Designing a minibinder against a DUF4142 protein

The binder covers a surface of helices and neighbouring loops, where oily side chains lie among charged ones. This surface belongs to a DUF4142 domain-containing protein from Aurantimonas sp. CSK15Z-1, or possibly one domain of it. Every structure and binding outcome here is computed, with no measured affinity behind it.

Target: MFEIQSSKLALDKSQSSDVKKFAQHMVDDHSKAGDGLKQAVKQANDKVEVPAKLDNAHQKMLTRLQGLSGKKFDQAYWRMQRNGHDKTIALFQSYGDGGKDGPVRTFAQKTLPTLKQHREMISTMMHSS

Starting binder, 91 residues: MSEREKELRKLARRFLPIKHPEEVYAKIKANEDKDAYLLAFLKKLVRKNASPEEAEKAIALIEAHFDEAKAVYMDFLPAAMVVQMEDIFNN

The predicted pose of the binder on its target:
Amino acid sequence: MFEIQSSKLALDKSQSSDVKKFAQHMVDDHSKAGDGLKQAVKQANDKVEVPAKLDNAHQKMLTRLQGLSGKKFDQAYWRMQRNGHDKTIALFQSYGDGGKDGPVRTFAQKTLPTLKQHREMISTMMHSS
Amino acid sequence: MSEREKELRKLARRFLPIKHPEEVYAKIKANEDKDAYLLAFLKKLVRKNASPEEAEKAIALIEAHFDEAKAVYMDFLPAAMVVQMEDIFNN
Repeated sequence: MFEIQSSKLALDKSQSSDVKKFAQHMVDDHSKAGDGLKQAVKQANDKVEVPAKLDNAHQKMLTRLQGLSGKKFDQAYWRMQRNGHDKTIALFQSYGDGGKDGPVRTFAQKTLPTLKQHREMISTMMHSS
Repeated sequence: MSEREKELRKLARRFLPIKHPEEVYAKIKANEDKDAYLLAFLKKLVRKNASPEEAEKAIALIEAHFDEAKAVYMDFLPAAMVVQMEDIFNN
């Protein structure tokens, strides 16, 4: 949710065409990935209860972005996108390599190249900005 | 499910939150002594998230029945990764 929510905020607030192009790409690709994950989880039918600890880190990051503008917004957006994709890549890599066999593991393996492509785009933008 | 397994699962839901399940899972798989690593990790996590009295009771249970505790926690790690994937993309 953070990747899509922060990207919708960037489409609204950023004046950078590079940020807006990337943000639209994030909304499109992560929405498709979200639908694919939902289907894979449904097919897996895994009902293991998991320890839950609510973490409002994503909400705090969204609140920070909302309070920024101009280049400061853009810089914070790129850093948060970088950090978020690094976490997501680690998660999908670990699950693809050794997670539970089934549709979710297959989904993680198939989606990982897209996440890595996004991460390369972020690196390119941060070096050229 | 045994009463011991139910107690271990209740303890895990209460005291063993998993922020970075992918890192823990990778470190367990990379370790030569997976059981020693997992036990040390669980003890640290319980001590961080419970009172000293509750922590030592939980650790005693985990140590006395480690094979069952291991099975419970190894179920939780991949499930926690899926929950986090869902949180990133859907919820």

Swaps are always in the binder, and target residues are marked as such. Each trial is made from, and compared with, the best design so far, called the parent.

We begin in binder helix 5, where Q84 hydrogen-bonds to target K87 and N90 to the backbone of target G34. Is the effect of Q84E+N90I on predicted affinity positive, negative, or null?

Prediction: Positive, and this becomes the parent. E84 forms a salt bridge with target K87 and touches target L91, while I90 rests against target L37 and K38. Either charge pairing or added hydrophobic contact could explain the gain.

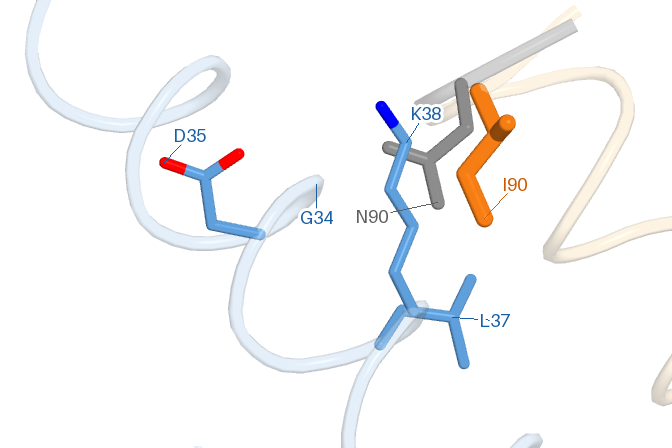
N90I near target G34, L37 and K38, with the old side chain gray, the new one orange and target residues blue. Dashes in these pictures mark polar contacts in a single prediction; the description keeps to bonds found in a majority of the models.

Loop residue I18 grazes target P51 and K53. E22, in helix 2, pairs with target K87 and lies against target A90 and L91. Is modelled binding preserved in I18D+E22R?

Prediction: No, it is reduced. D18 only brushes target K53. R22 keeps the hydrophobic contacts, but both it and binder E84 lack a salt bridge to target K87. Placing a positive charge beside that lysine probably hurts.

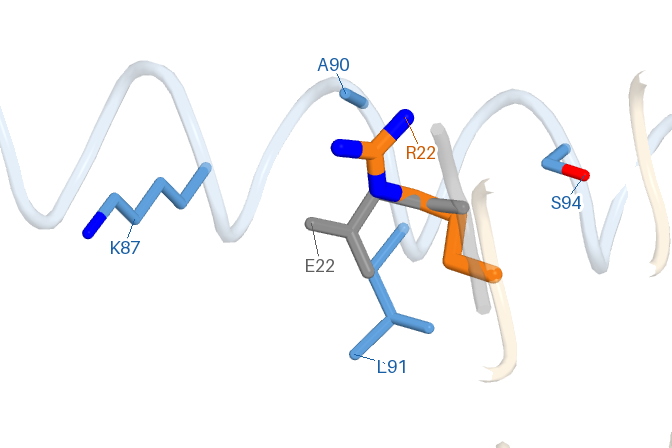
E22R beside target K87, A90, L91 and S94.

A79, in helix 5, touches target V48. With this alanine and the K87-pairing glutamate both replaced, is E22L+A79F expected to hold the target as well as before?

Prediction: No, far less well. No reliable binding arrangement emerges, so contacts cannot explain the result. Lost charge at 22 and crowding at 79 are both possibilities.

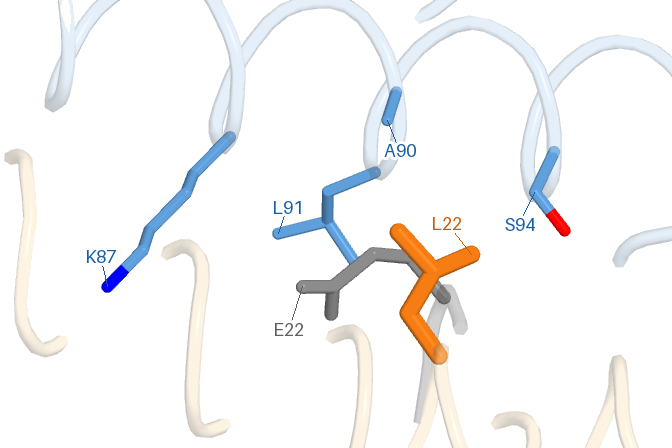
E22L with target K87, A90, L91 and S94.

In helix 5, P78 leans on target Y95 and V83 just reaches target V50. What verdict would you give P78R+V83L?

Prediction: Favourable; binding goes up, and both swaps are kept. R78 hydrogen-bonds to the backbone of target G98 and lies along target G99 and K100, while L83 meets target V50 more fully. Both longer side chains plausibly help by reaching into target loops.

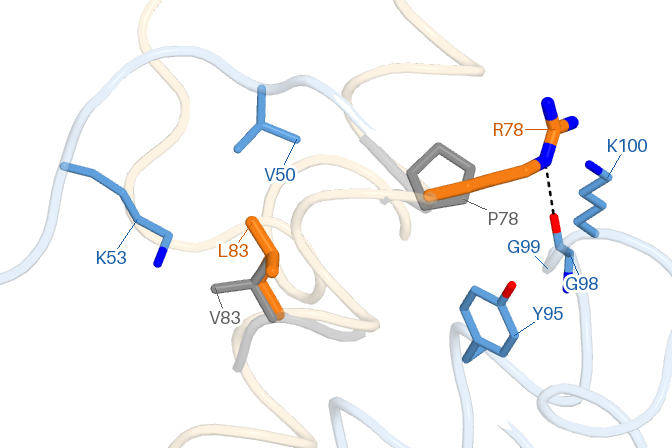
P78R+V83L among target V50, Y95, G98, G99 and K100.

R78 now lies along that target loop, and A79 still touches target V48. Good or bad for modelled binding: R78Q+A79V?

Prediction: Very bad. The binder has no dependable placement, leaving the cause open. Glutamine may lack arginine's reach, or branched valine may fit poorly in the helix.

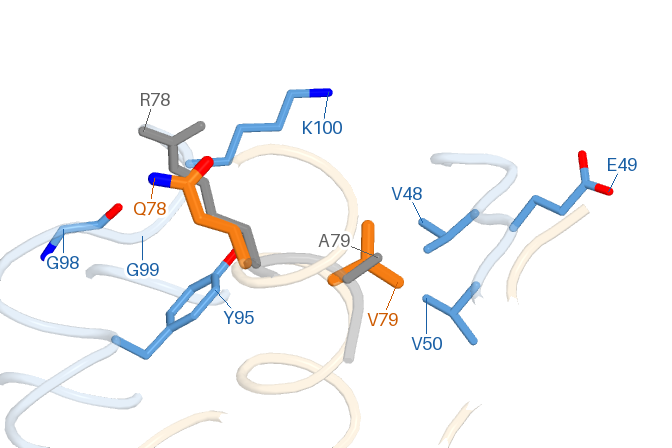
R78Q+A79V laid onto the parent's pose, near target V48, Y95 and G98.

Further along helix 5, M85 nestles among target L37, L91, F92 and Y95. F89 contacts target H30, A33, L37, T88 and F92. What is the computed outcome of M85E+F89W?

Prediction: A large reduction, with the binder shifting. E85 turns to target K87, T88 and L91, and W89 touches target E3 and T88. Both leave target L37 and F92, suggesting that this oily patch accommodates charge or extra bulk poorly.

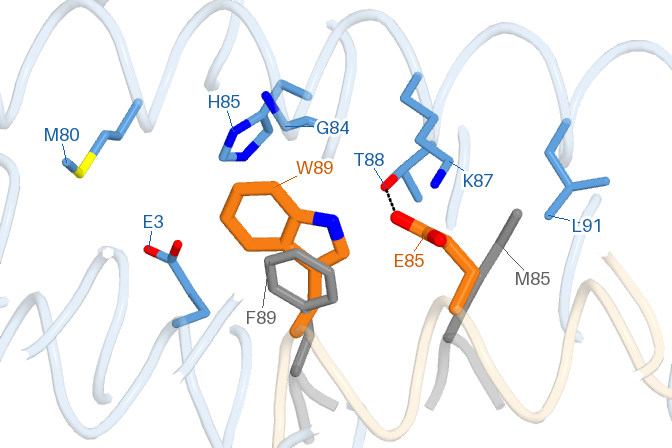
M85E+F89W near target E3, K87, T88 and L91, with the parent laid onto the new pose.

Loop residue H20 now only skims target K87, and D87 in helix 5 skims target M1 and H58. Is the effect of H20D+D87E on predicted affinity positive, negative, or null?

Prediction: Positive, giving a new parent. D20 forms a salt bridge with target K87, and E87 makes a backbone-to-backbone hydrogen bond with target M1, though binder L83 eases away from target V50. Either new bond may contribute.

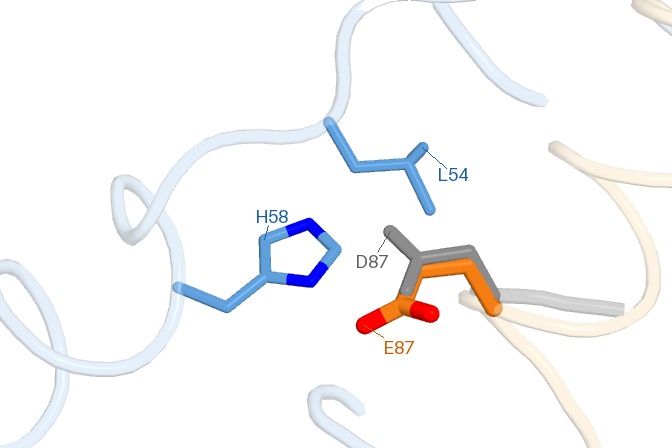
D87E near target L54 and H58.

A79 sits against target V48, while E84 pairs with target K87 and touches target L91. Is modelled binding preserved in A79D+E84S?

Prediction: Yes, essentially preserved, and the parent stays. D79 keeps its contact and adds a hydrogen bond to the backbone of target E49. S84 retains target L91 but loses the salt bridge. The changes may cancel, or binder D20 and E22 may suffice for the lysine.

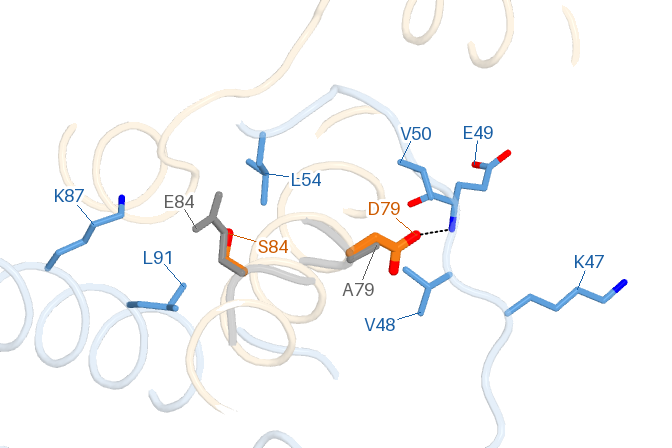
A79D+E84S with target V48, E49, K87 and L91.

D20 pairs with target K87, and F76 in helix 5 covers target V48 and P51. Is D20N+F76D expected to hold on as well as the parent?

Prediction: Yes, about as well, so the parent is retained. N20 still hydrogen-bonds to target K87, while D76 has no lasting target contact. A neutral partner apparently serves at 20, and the ring at 76 seems dispensable.

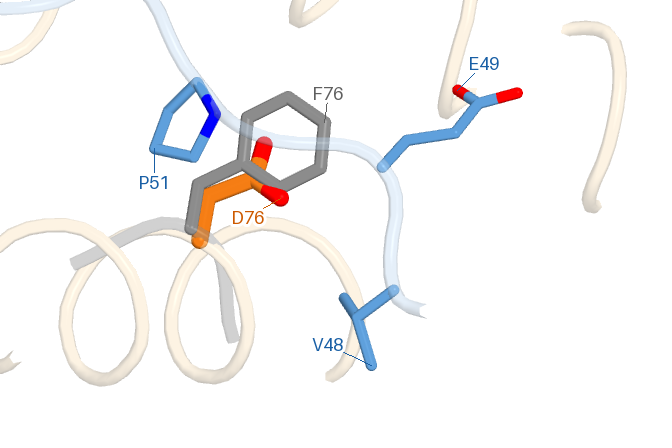
F76D beside target V48, E49 and P51.

Besides pairing with target K87 and touching target A90 and L91, E22 now makes a backbone hydrogen bond with target S94. L83 grazes target V50, A52 and L54. What verdict would you give E22K+L83F?

Prediction: Strongly unfavourable; binding falls and the binder shifts. F83 meets target V50, but K22 keeps only target L91, and binder D20 and E84 also lose their bridges to target K87. Repulsion between the lysines is a likely contributor.

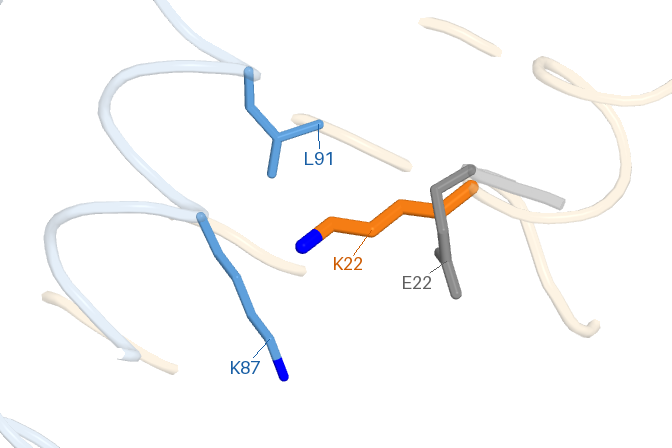
E22K near target K87 and L91, with the parent laid onto the new pose.

In this parent, I18 touches target P51 and makes backbone hydrogen bonds with target P51 and K53. M81, in helix 5, lies against target L91, S94 and Y95. Good or bad for modelled binding: I18F+M81Y?

Prediction: Very bad. F18 moves its backbone bonds to target A52 and L54. Y81 keeps methionine's contacts and hydrogen-bonds to target S94, but binder E22 and Y25 lose hold of that serine. The new rings may displace their neighbours, though the contacts hardly explain so large a drop.

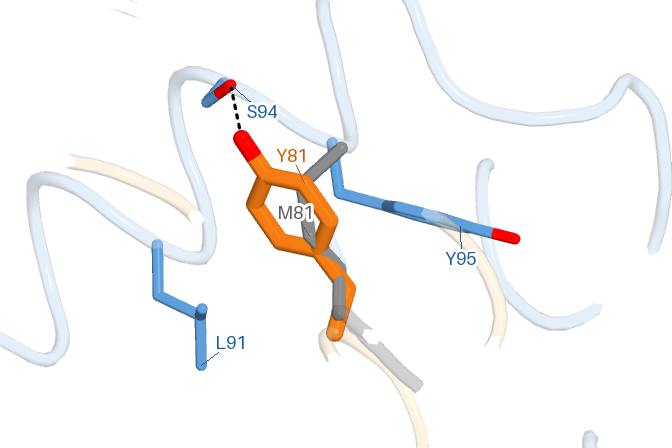
M81Y with target L91, S94 and Y95.

Y25, in helix 2, lies across target S94, D97 and G98 and hydrogen-bonds to that aspartate. F89 occupies the patch around target A33, L37 and F92. What is the computed outcome of Y25K+F89Q?

Prediction: A large reduction, with the binder sitting differently. K25 merely brushes target I89 and A90, and Q89 finds no stable partner. Removing both rings probably takes away hydrophobic anchoring on two binder helices.

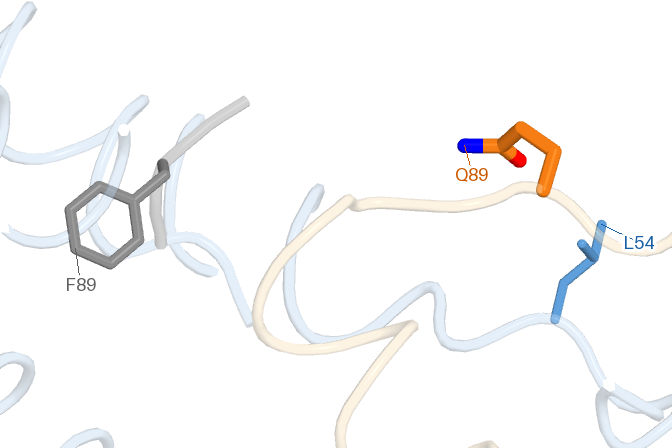
F89Q near target L54, with the parent laid onto the new pose.

R9, in helix 1, has only a glancing contact with target V48, while E22 engages target K87, A90, L91 and S94. Is the effect of R9V+E22Y on predicted affinity positive, negative, or null?

Prediction: Strongly negative. V9 makes no steady contact. Y22 lies against target K87, A90 and L91 without a salt bridge, and binder Y25 loses target D97. Surface contact seems a poor substitute for charge pairing here.

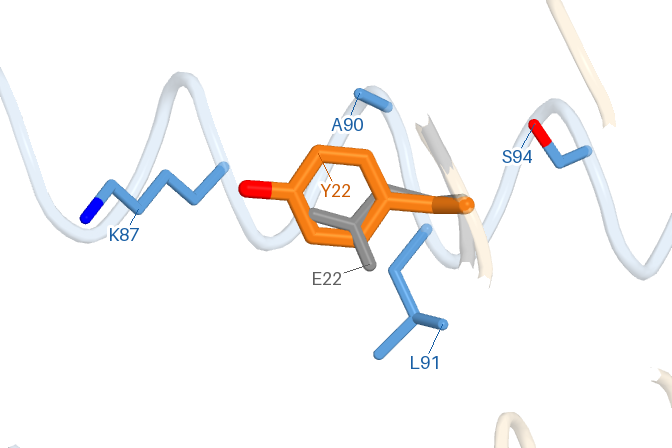
E22Y against target K87, A90, L91 and S94.

In helix 5, A80 just reaches target V50, and M85 sits among target L37, L91, F92 and Y95. Is modelled binding preserved in A80L+M85Y?

Prediction: No, it is greatly reduced, and the binder shifts. L80 meets target L91. Y85 moves toward target A33 and G34 and hydrogen-bonds to target H30, while binder D20, E22 and Y25 each lose a polar bond. The added bulk may push the helix out of place.

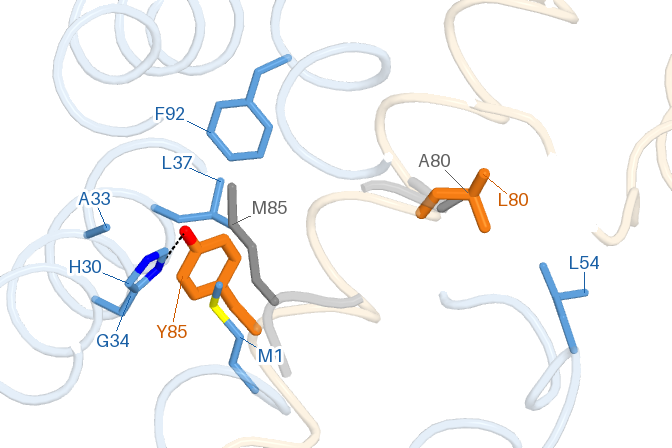
A80L+M85Y near target H30, A33, L37 and F92, with the parent laid onto the new pose.

Return to R9, grazing target V48, and E22, paired with target K87. Is R9E+E22M expected to hold the target as well as before?

Prediction: No, less well. E9 has no persistent contact. M22 touches target A90, L91 and S94 but cannot form a salt bridge. Binder D20 loses its bridge to target K87, and binder R13 its bridge to target E49. Weaker charge pairing again looks responsible.

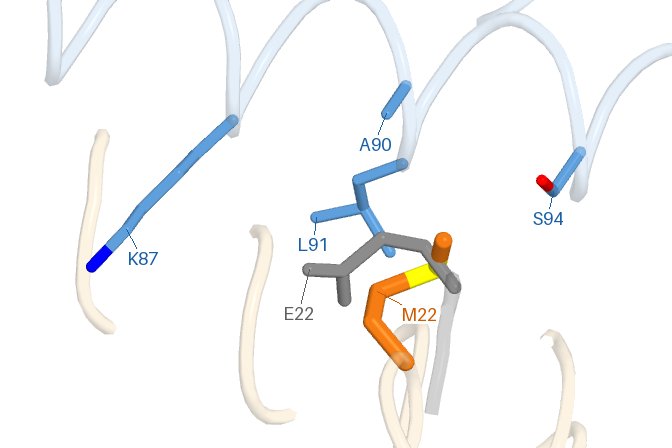
E22M beside target K87, A90, L91 and S94.

Near the end of helix 5, I88 makes a backbone hydrogen bond with target M1, and F89 contacts target H30, A33, L37, T88 and F92. What verdict would you give I88F+F89Y?

Prediction: Unfavourable; binding goes down. F88 touches target E3, H30 and T88 but lacks the backbone bond. Y89 keeps most of phenylalanine's contacts. The cost might be that lost bond, or a hydroxyl placed in oily surroundings.

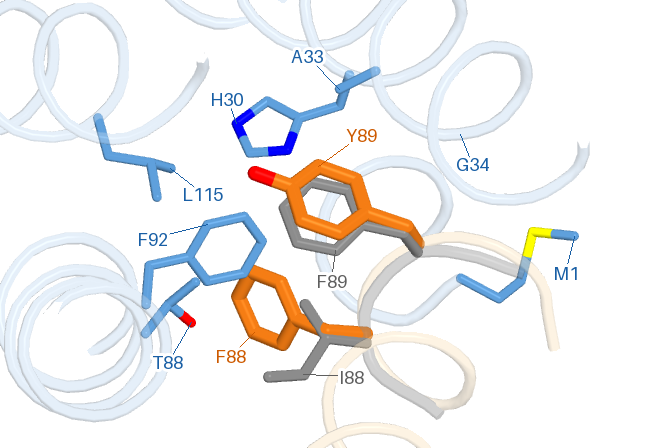
I88F+F89Y among target M1, H30, A33, T88 and F92.

E84 pairs with target K87 and touches target L91, while E87 bonds through its backbone to target M1. Good or bad for modelled binding: E84A+E87I?

Prediction: Very bad, with no trustworthy structure to explain why. Serine was tolerated at 84 alongside A79D, so suspicion falls on I87 or on removing both acids together.

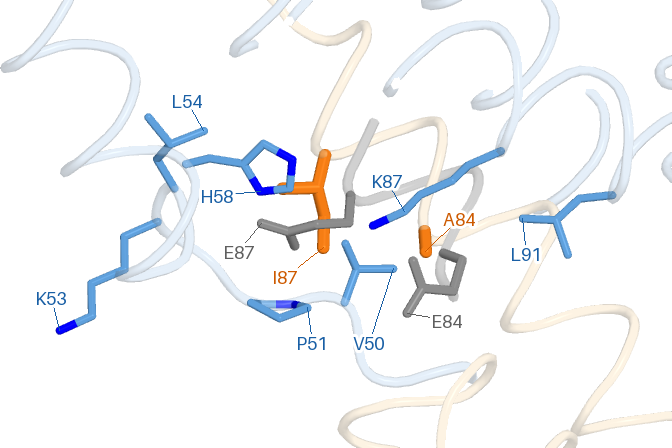
E84A+E87I near target L54, H58, K87 and L91.

The best design carries H20D+P78R+V83L+Q84E+D87E+N90I. It is predicted to bind far better than the start, and its interface is modelled with confidence.

Final binder: MSEREKELRKLARRFLPIKDPEEVYAKIKANEDKDAYLLAFLKKLVRKNASPEEAEKAIALIEAHFDEAKAVYMDFLRAAMVLEMEEIFIN

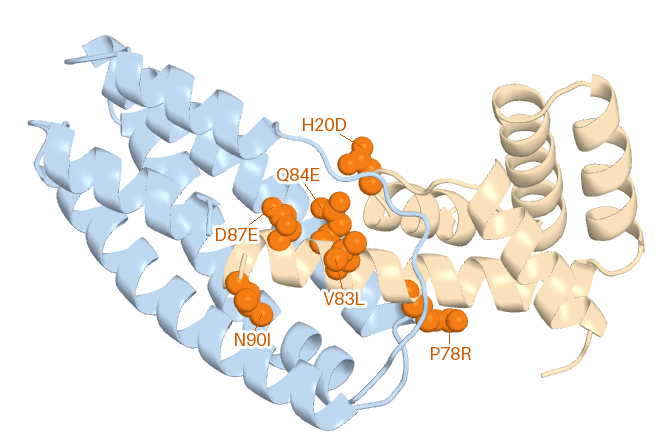
The final complex, with the target pale blue, the binder pale orange and side chains changed from the start as orange spheres.

What does this target want? Since swaps came in pairs, individual roles remain inferences. The predictions favor a hydrophobic core on binder helix 5: methionines at 81 and 85, phenylalanine at 89 and isoleucine at 90, together covering target L37, L91, F92 and Y95. At the edges, they favor binder Y25 against target D97 and a long arginine at 78 reaching the backbone of target G98.

They also favor acids around target K87, above all binder E22, since every variant replacing it fares worse. Binder positions 20 and 84 can accept neutral polar side chains, and 76 and 79 can accept aspartate, at least in the pairs tried. The predictions argue against positive charge at 22, bulkier rings at 81, 85 or 89, larger hydrophobic residues at 79, and charged or polar replacements in the core.